# Tuning an antibody Fv against a RelE/ParE family toxin

The starting design is an antibody Fv set against a type II toxin-antitoxin system RelE/ParE family toxin from Polynucleobacter. Its heavy chain lies mainly along the target's helices, while its light chain covers neighbouring strands and loops.

Target sequence: MTTWTVHTLNTTVNDELEALPVDIRSKFVRVSGLLEQFGPQNVGMPHIGSLGDKFWEIRVSGQDGIARGIYIYSSGKKIIVLHVFIKKTQKTPPAALQMATRRAKQAKLI

Starting design: VH: QVQLVQSGAEVKKPGASVKVSCKASGYTGALYDMHWVRQAPGQGLEWMGYIYPLYGKTKYNEKFKGKATMTSDTSASTAYMELSSLRSDDTAVYYCARARHLSDLLAYWGQGTTVTVSS VL: DIVMTQSPSTLSASVGDRVTITCKASQSIYAQLAWYQQKPGKAPKLLISDASTLKSGVPSRFSGSGSGTEFTLTISSLQPDDFATYFCQQYYDPSVTFGQGTKLEIK

This is the structural model for those sequences.
């Protein structure tokens, strides 16, 4: 059976993930495990959602705040996490999406 | 600073089994995946598989299915790899290596455990 | 599995030489490739991640390049400490694979 994989784009994104508060990081890893085990079609809301233009997000919240991980699908049932951040204000999916887009283009994923 | 400390060298007879331990200490909590890598004398690195304790998930290189069993004790931050029905060609250094979350980059390595199988 | 083919298997060089080691992947791994140095009796040491990112504390004479299927490790001016075996590793797929290694020997 073909399983899904969830990987960060590179060590920069790993640094972003590791900078999350421990409870938030643990939940992010847990949702990623659900995506690997069951596939994104079986996980859905509230854990993931579309951002349009091939981008999706992983959604986690906890005692220490709210985090998002912008990702893209790649061939072979792969999810590539492009940018991980803490949502601190009503701003700004545009800036986070711009970061993820730049990284995806630089990596030639789009 | 992540540190991986493995159990000491083992000398075994053919047909026996051996269980190698790898204790993790340092930064982040107990939620980690652990890879095992074999290096026979004078040879390259062979990936054996990993264990992902959060989900009780394992993946084995097909070459080592039925030979290796990977387990963990998350409360002790320790991973184990057991080799069964030892043969002389199981003589090797066995490494544990930790990847970062959501990555299979093997950033941290144990010191290695030499397993010698001889009659 | 993704096959990593490393060349050459053995490389003889002198202190001060510039050397290049190559690693080819059987399919695109984008930039998800690491280089390791291993000395006898020691565990591999990470030198380079993401194909080209030098790990902190690694001398700047080491560099990596490539993406997709072809990758190189370059040592711009060999030092005595650099004689070792070098491995590439792909981490694009969870079934991790290594190149067979390049033993760098003193000429």
């Amino acid at each position: 059976m073909t399983t899904w994989t969830v990987h960060t784009l590179n060590t920069t994104v790993n640094d972003e993930l590791e900078a999350l508060p421990v409870d938030i990081r643990s939940k992010f890893v847990r949702v990623s495990g659900l995506l690997e085990q069951f596939g994104p079609q079986n996980v859905g809301m509230p854990h993931i959602g579309s951002l349009g233009d091939k981008f999706w997000e992983i959604r986690v919240s906890g005692q220490d705040g709210i985090a998002r991980g912008i990702y893209i699908y790649s061939s072979g049932k792969k999810i590539i996490v492009l940018h991980v951040f803490i949502k601190k204000t009503q701003k700004t999916p545009p800036a986070a999406l711009q970061m993820a887009t730049r990284r995806a283009k630089q990596a030639k994923l789009i | 600073q992540v540190q991986l400390v493995q159990s000491g060298a083992e000398v075994k007879k053919p047909g026996a089994s051996v269980k190698v331990s790898c204790k993790a200490s340092g930064y982040t909590g107990a939620l980690y995946d652990m890879h095992w890598v074999r290096q026979a004398p004078g040879q390259g690195l062979e990936w054996m598989g990993y264990i992902y304790p959060l989900y009780g998930k394992t993946k084995y290189n097909e070459k080592f299915k039925g030979k290796a069993t990977m387990t963990s004790d998350t409360s002790a931050s320790t991973a184990y790899m057991e080799l069964s029905s030892l043969r002389s060609d199981d003589t090797a250094v066995y490494y544990c290596a930790r990847a970062r979350h959501l990555s299979d980059l093997l950033a941290y390595w144990g010191q290695g455990t030499t397993v010698t199988v001889s009659s | 599995d993704i096959v990593m083919t490393q060349s050459p298997s053995t490389l003889s060089a002198s202190v001060g030489d510039r050397v290049t080691i190559t690693c080819k992947a059987s399919q695109s791994i984008y930039a998800q490739l690491a280089w390791y140095q291993q000395k006898p009796g020691k565990a591999p040491k990470l030198l380079i991640s993401d194909a080209s990112t030098l790990k902190s504390g690694v001398p700047s004479r080491f560099s990596g390049s490539g993406s997709g299927t072809e990758f190189t490790l370059t040592i711009s001016s060999l030092q005595p400490d650099d004689f070792a075996t070098y491995f590439c590793q792909q981490y694009y797929d969870p079934s991790v694979t290594f190149g067979q290694g390049t033993k760098l020997e003193i000429k």

Binder residues carry H: (heavy) or L: (light), target residues have no prefix, and numbering is sequential along each chain. The structures and the direction of every binding change are computed, with no measurement to confirm them.

CDR-H3 occupies the middle of the site, where H:R100 forms salt bridges with D15 and E18, and H:L102 makes a backbone hydrogen bond with strand residue T8. H:Y55 rests against the helix carrying V29 and G33. On the light side, L:Q32 and L:D50 hold the stretch from T8 to T11, and CDR-L3 meets T5, H7 and K78. Each mutant is built on and compared with the working design, meaning the best so far.

## 1. L:Y30R

L:Y30, in CDR-L1, lays its ring against L109 near the target's C-terminus. Arginine here is predicted to be strongly deleterious. The mutant has no reliable placement, so new contacts cannot be read. A flexible, charged side chain is probably a poor substitute for a ring beside leucine.

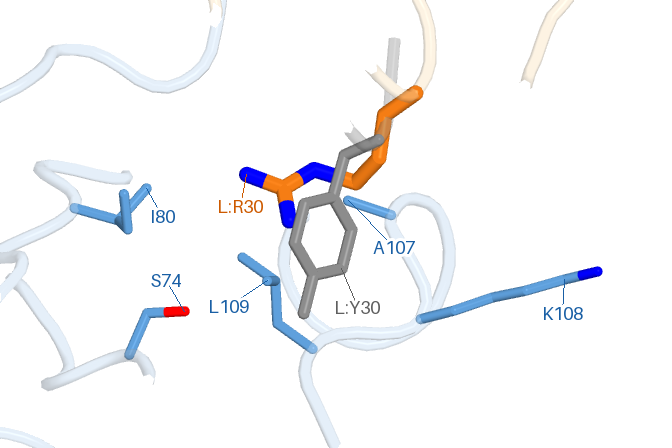
L:Y30R is shown with target A107, K108 and L109, with the old side chain gray, the new one orange and target residues blue. Here and below, any dashes link polar atoms that lie close in one sampled model; the text follows the consensus of the predictions, so the two can differ.

## 2. H:L54S/H:L105G

H:L54 in CDR-H2 only grazes V29 and R30, and H:L105 in CDR-H3 just reaches T11. With both shortened, the modelled interface deteriorates sharply, leaving no dependable pose. Such light contacts do not explain the loss. Either leucine may help support its loop, and glycine could loosen CDR-H3.

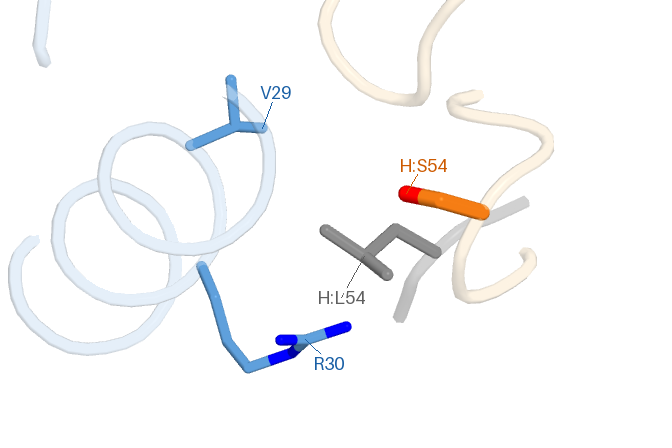
H:L54S is overlaid on the earlier design's pose beside target V29 and R30.

## 3. H:S103I

H:S103 in CDR-H3 makes marginal contact with H7, T8 and N14. The edit is predicted to be neutral and is not kept. Isoleucine settles against T11 and N14, and its loop neighbours add hydrogen bonds to N14 and E18. However, H:R100 loses its E18 salt bridge and H:Y55 its bond to G33, so gains and losses may cancel.

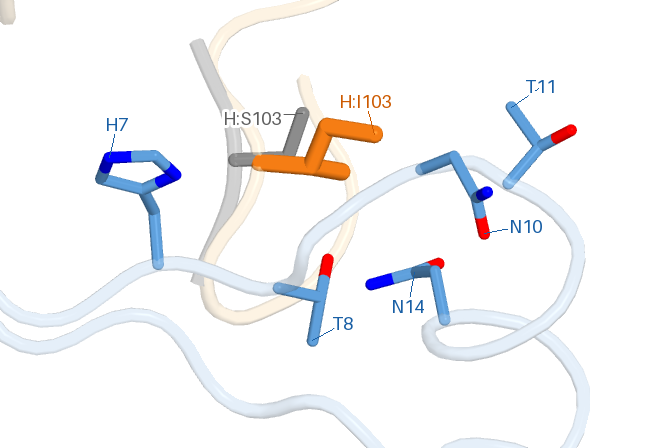
H:S103I appears with target H7, T8, T11 and N14.

## 4. H:Y55F/H:L102F

H:Y55 in CDR-H2 hydrogen-bonds to the backbone of V29 and G33, while the H:L102 side chain sits among T8, L17, F28 and S32. The pair is inferior by the score. H:F55 still touches G33 but has no hydroxyl for those bonds. H:F102 keeps its backbone bond to T8, leaves F28 and picks up V6, H7 and V29. Either change could be responsible.

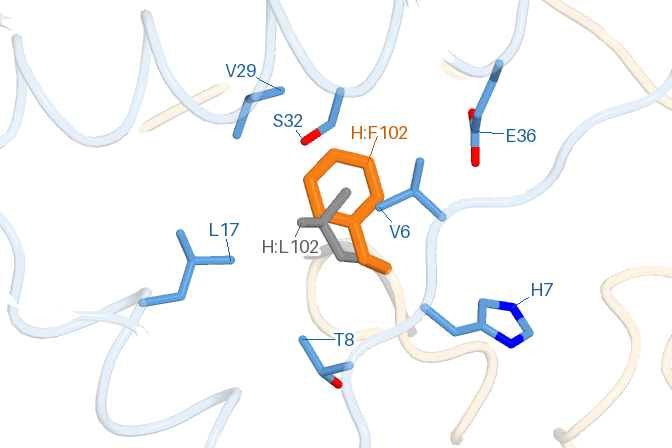
H:L102F is drawn among target V6, H7, T8, L17, V29 and S32.

## 5. L:Y30R/L:D93S

L:Y30 contacts L109, and L:D93 in CDR-L3 brushes K78. This mutant is far inferior by the score and cannot be placed with confidence. The arginine edit was enough for a similar result in mutant 1. Serine evidently does not rescue it, though the cost of removing an acid near K78 remains unknown.

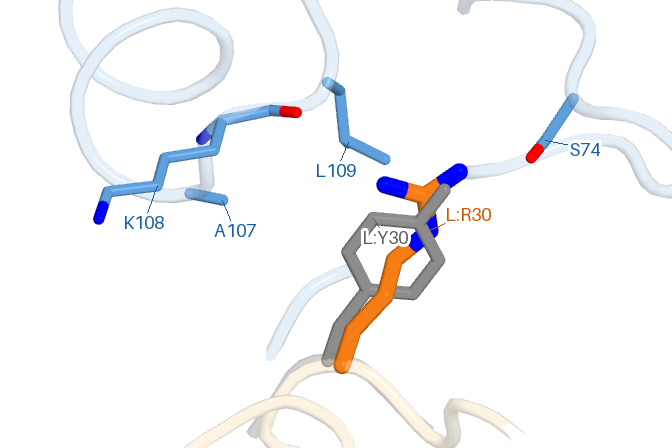
L:Y30R is superimposed on the earlier design's pose near target S74, A107, K108 and L109.

## 6. H:L102Y

The leucine at H:102 fits against the hydrophobic helix residues L17 and F28. Substituting tyrosine is predicted to be highly deleterious, and the start remains the working design. No trustworthy pose emerges. The likely difficulty is fitting a larger, rigid ring with a polar tip into this nonpolar spot.

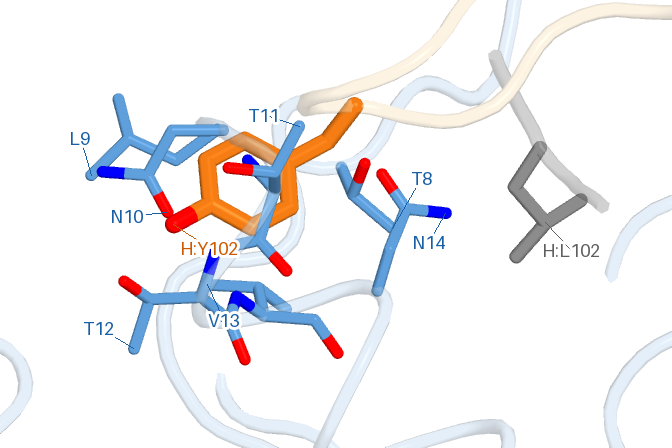
H:L102Y is laid onto the earlier design's pose, with target T8 through N14 drawn.

## 7. H:Y55L

H:Y55 leans on G33 and bonds to the helix backbone there and at V29. With leucine, the modelled interface improves, and this becomes the working design.

H:L55 gives up the hydrogen bonds but sits against both V29 and G33. Glycine leaves a shallow patch on a helix, which a compact nonpolar side chain may cover well. Changes elsewhere could also contribute: H:Y32 gains a hydrogen bond to E18 and H:K57 a salt bridge with E36, although H:R100 loses its bridge to E18 and H:D104 its bond to H7.

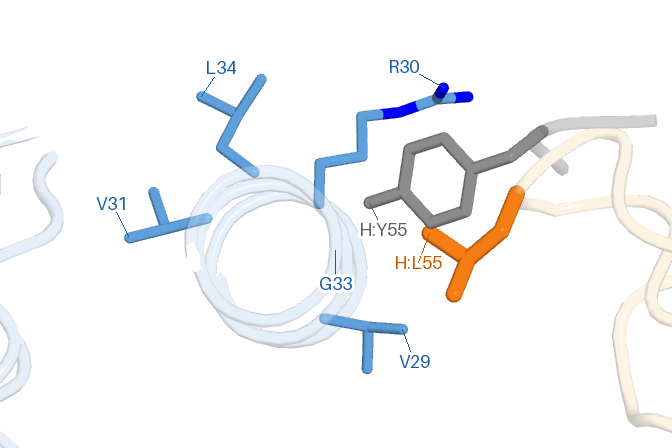
H:Y55L is shown beside target V29, R30, G33 and L34.

## 8. H:L102A/L:Y30F

H:L102 now contacts L17, F28 and S32, and L:Y30 still meets L109. Together the edits are predicted to be severely deleterious, with no credible docking arrangement. Alanine removes most of the leucine's hydrophobic surface, a plausible cause, but loss of the tyrosine hydroxyl cannot be ruled out.

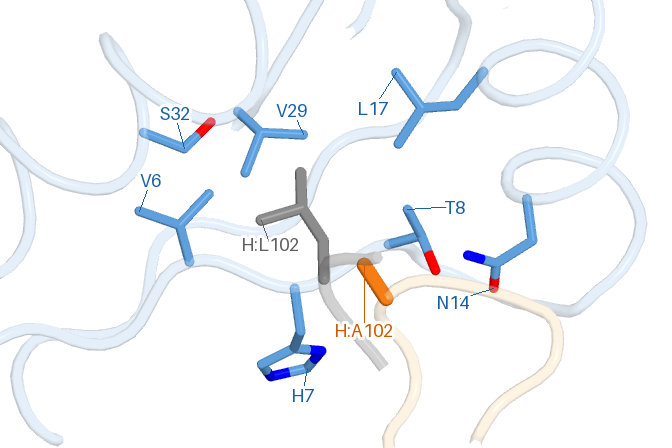
H:L102A is overlaid on the earlier design's pose among target T8, L17, V29 and S32.

## 9. H:L55W/H:L102F

These leucines cover adjacent patches, H:L55 at V29 and G33, and H:L102 at L17, F28 and S32. Making both aromatic gives a mutant far inferior by the score. Tryptophan keeps the same partners, whereas phenylalanine again trades F28 for V6, H7 and V29. H:L54 comes off V29 and H:H101 off R25, despite restored polar contacts to E18 and H7. The added bulk may displace neighbouring side chains.

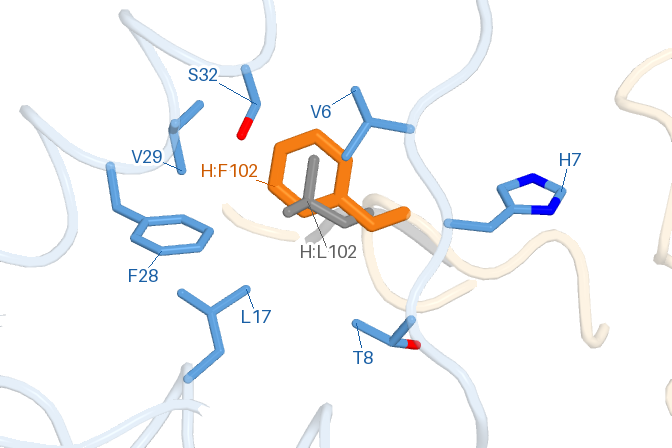
H:L102F appears with target V6, H7, L17, F28, V29 and S32.

## 10. H:L102F

This time H:L102, with its contacts to L17, F28 and S32, is changed alone. The modelled interface deteriorates greatly. The T8 backbone bond survives, but the ring leaves L17 and F28 and lies against V6, V29, S32 and E36, while H:H101 loses R25. Shape seems to matter more than hydrophobicity alone, and this edit could account for the losses in mutants 4 and 9.

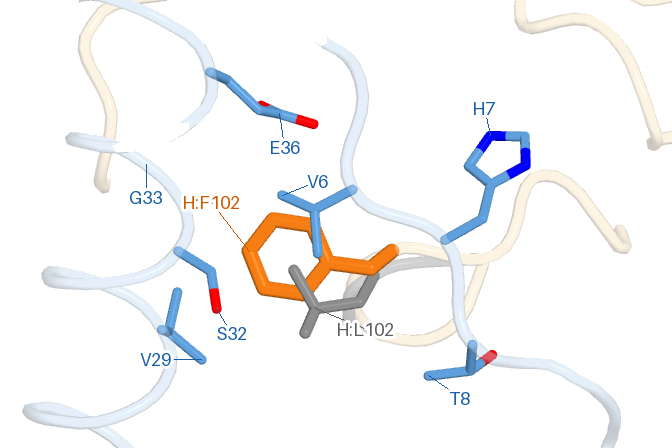
H:L102F is drawn with target V6, T8, V29, S32 and E36.

## 11. H:L54Y/H:R100K

H:L54 touches V29 and bonds through its backbone to R30. H:R100 bonds to the backbone of N14 and pairs with D15. The combination is predicted to be strongly deleterious, and its placement is uncertain. Lysine keeps the charge but lacks arginine's broad hydrogen-bonding group, and tyrosine may crowd the helix. The two effects cannot be separated.

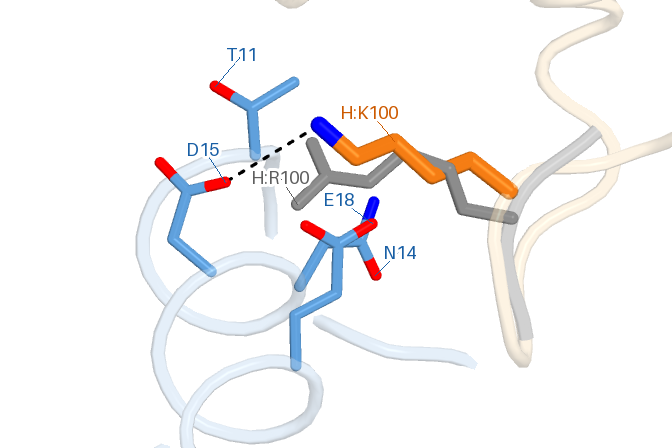
H:R100K is shown near target T11, N14, D15 and E18.

## 12. H:D104W

H:D104 in CDR-H3 has no lasting target contact in the working design. Tryptophan is neither superior nor inferior by the score, so aspartate stays. The new ring finds no steady partner either, which may explain the result. Nearby contacts reshuffle: H:Y32 moves from E18 to S26 and V29, and H:R100 regains E18 while losing its bond to N14.

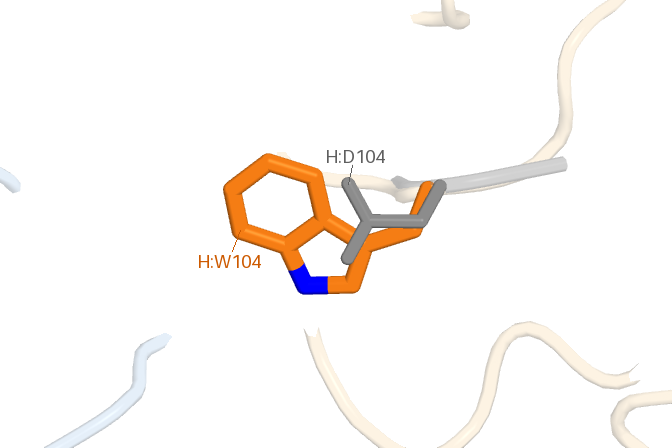
H:D104W is shown with no target residue close enough to draw.

## 13. H:R100H/H:H101Y

H:R100 engages N14 and D15, while H:H101 lies against R25 and V29 and bonds through its backbone to N14. By the score, this mutant is greatly inferior, and no convincing pose results. Histidine is shorter than arginine and mostly uncharged, so it probably cannot maintain the D15 salt bridge. The tyrosine may carry its own cost.

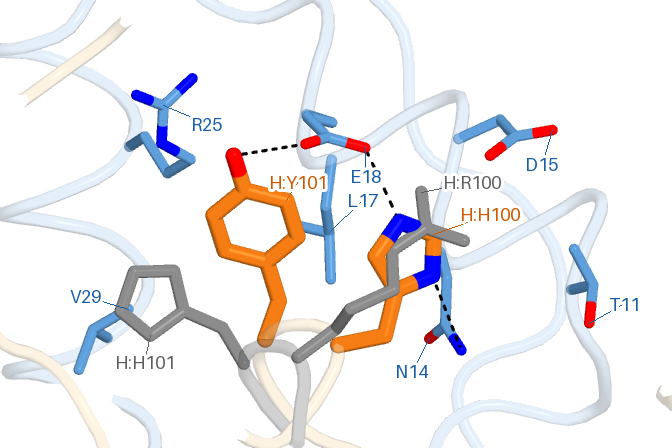
H:R100H/H:H101Y appears with target N14, D15, E18, R25 and V29.

## 14. H:H101F/H:D104W

The H:H101 side chain reaches R25 and V29, and H:D104 lacks a steady partner. This pair is predicted to be beneficial, and both edits join H:Y55L in the working design.

H:F101 keeps R25 and V29, adds L17 and E18, and moves its backbone hydrogen bond from N14 to E18. H:W104 now lies against strand residues T5 and H7. H:R100 recovers its E18 salt bridge as H:Y32 lets go of that residue. A nonpolar ring plausibly suits the space between L17 and V29 better than histidine. Since H:D104W alone was neutral, the gain likely comes from phenylalanine or from the two acting together.

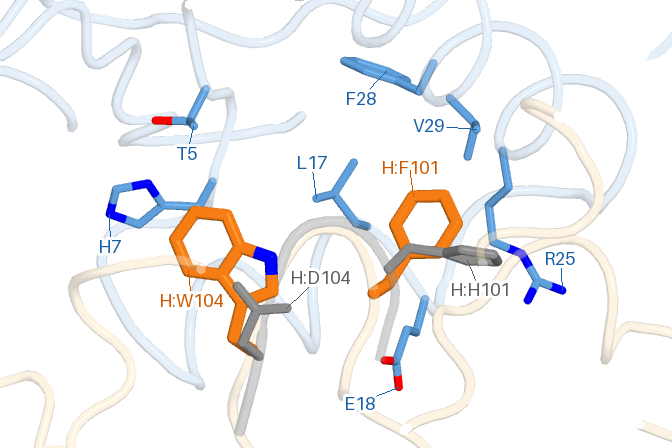
H:H101F/H:D104W is drawn with target T5, H7, L17, E18, R25 and V29.

## 15. H:L102F/L:Y30D

In the updated working design, H:L102 touches L17 and bonds to T8, with L:Y30 still on L109. The modelled interface deteriorates markedly, and neither edit is kept. Phenylalanine retains the T8 bond and adds one to H7, but abandons L17 for V6, V29 and S32. Aspartate makes no stable contact, and H:W104 loses T5. Both edits give up a hydrophobic partner, so both may contribute.

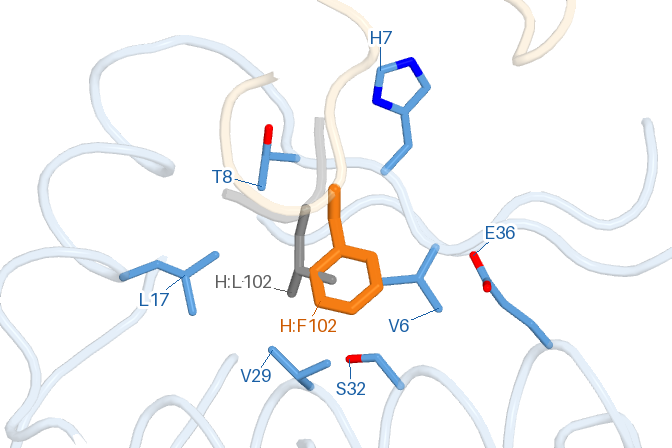
H:L102F is shown among target V6, H7, T8, L17, V29 and S32.

## 16. H:G29F/H:Y52L

H:G29 in CDR-H1 has no persistent target contact, and H:Y52 in CDR-H2 rests on V29. The mutant is superior by the score, and both edits are carried forward.

H:F29 also lacks a steady partner and H:L52 still meets V29, so their direct contacts do not explain the gain. Elsewhere, H:L31 gains contact with R25, H:Y32 with E18 and H:F101 with F28, while H:L55 loses G33. One or both edits may help the heavy-chain loops settle against the helices.

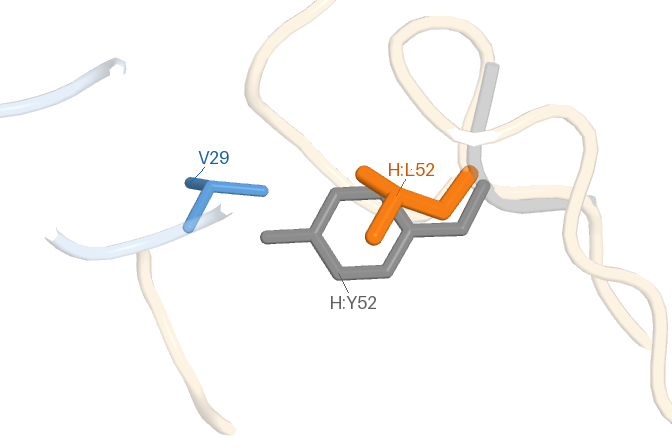
H:Y52L is shown beside target V29.

## The final design and what the target favors

Mutant 16 is the best design overall, carrying H:G29F/H:Y52L/H:Y55L/H:H101F/H:D104W with an unchanged light chain. It is far superior to the start by the score, and its interface is predicted with confidence.

Final design: VH: QVQLVQSGAEVKKPGASVKVSCKASGYTFALYDMHWVRQAPGQGLEWMGYILPLLGKTKYNEKFKGKATMTSDTSASTAYMELSSLRSDDTAVYYCARARFLSWLLAYWGQGTTVTVSS VL: DIVMTQSPSTLSASVGDRVTITCKASQSIYAQLAWYQQKPGKAPKLLISDASTLKSGVPSRFSGSGSGTEFTLTISSLQPDDFATYFCQQYYDPSVTFGQGTKLEIK

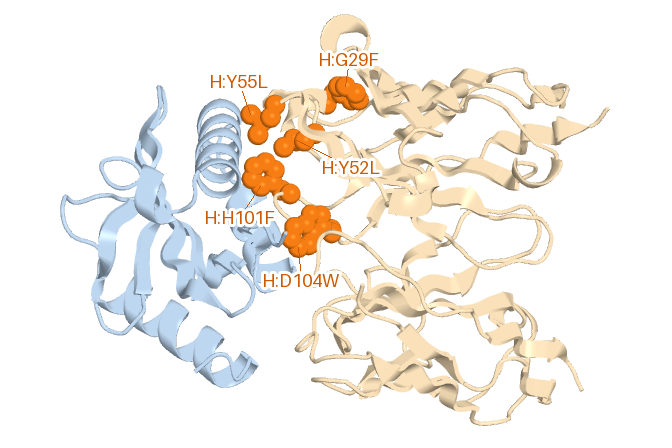
The whole final complex is shown with the target pale blue, the binder pale orange and side chains that differ from the start as orange spheres.

The predictions favor a hydrophobic CDR-H3 centre, with phenylalanine at H:101 against L17, F28 and V29, and leucine at H:102 touching L17 while its backbone bonds to T8. Alongside that phenylalanine, tryptophan at H:104 covers T5 and H7. Leucines at H:52, H:54 and H:55 gather around V29.

Around this centre, the favored designs pair charges: H:R100 with D15 and E18, H:K57 with E36 and, in the final model, L:D93 with K78. They also keep tyrosine at L:30 against L109, and the hydrogen bonds from L:Q32 and L:D50.

The predictions argue most clearly against aromatic rings at H:102 and arginine at L:30. Shrinking H:L102, replacing H:R100 or H:L54, and placing glycine at H:105 or aspartate at L:30 also look unfavorable, although those edits were only tried in pairs.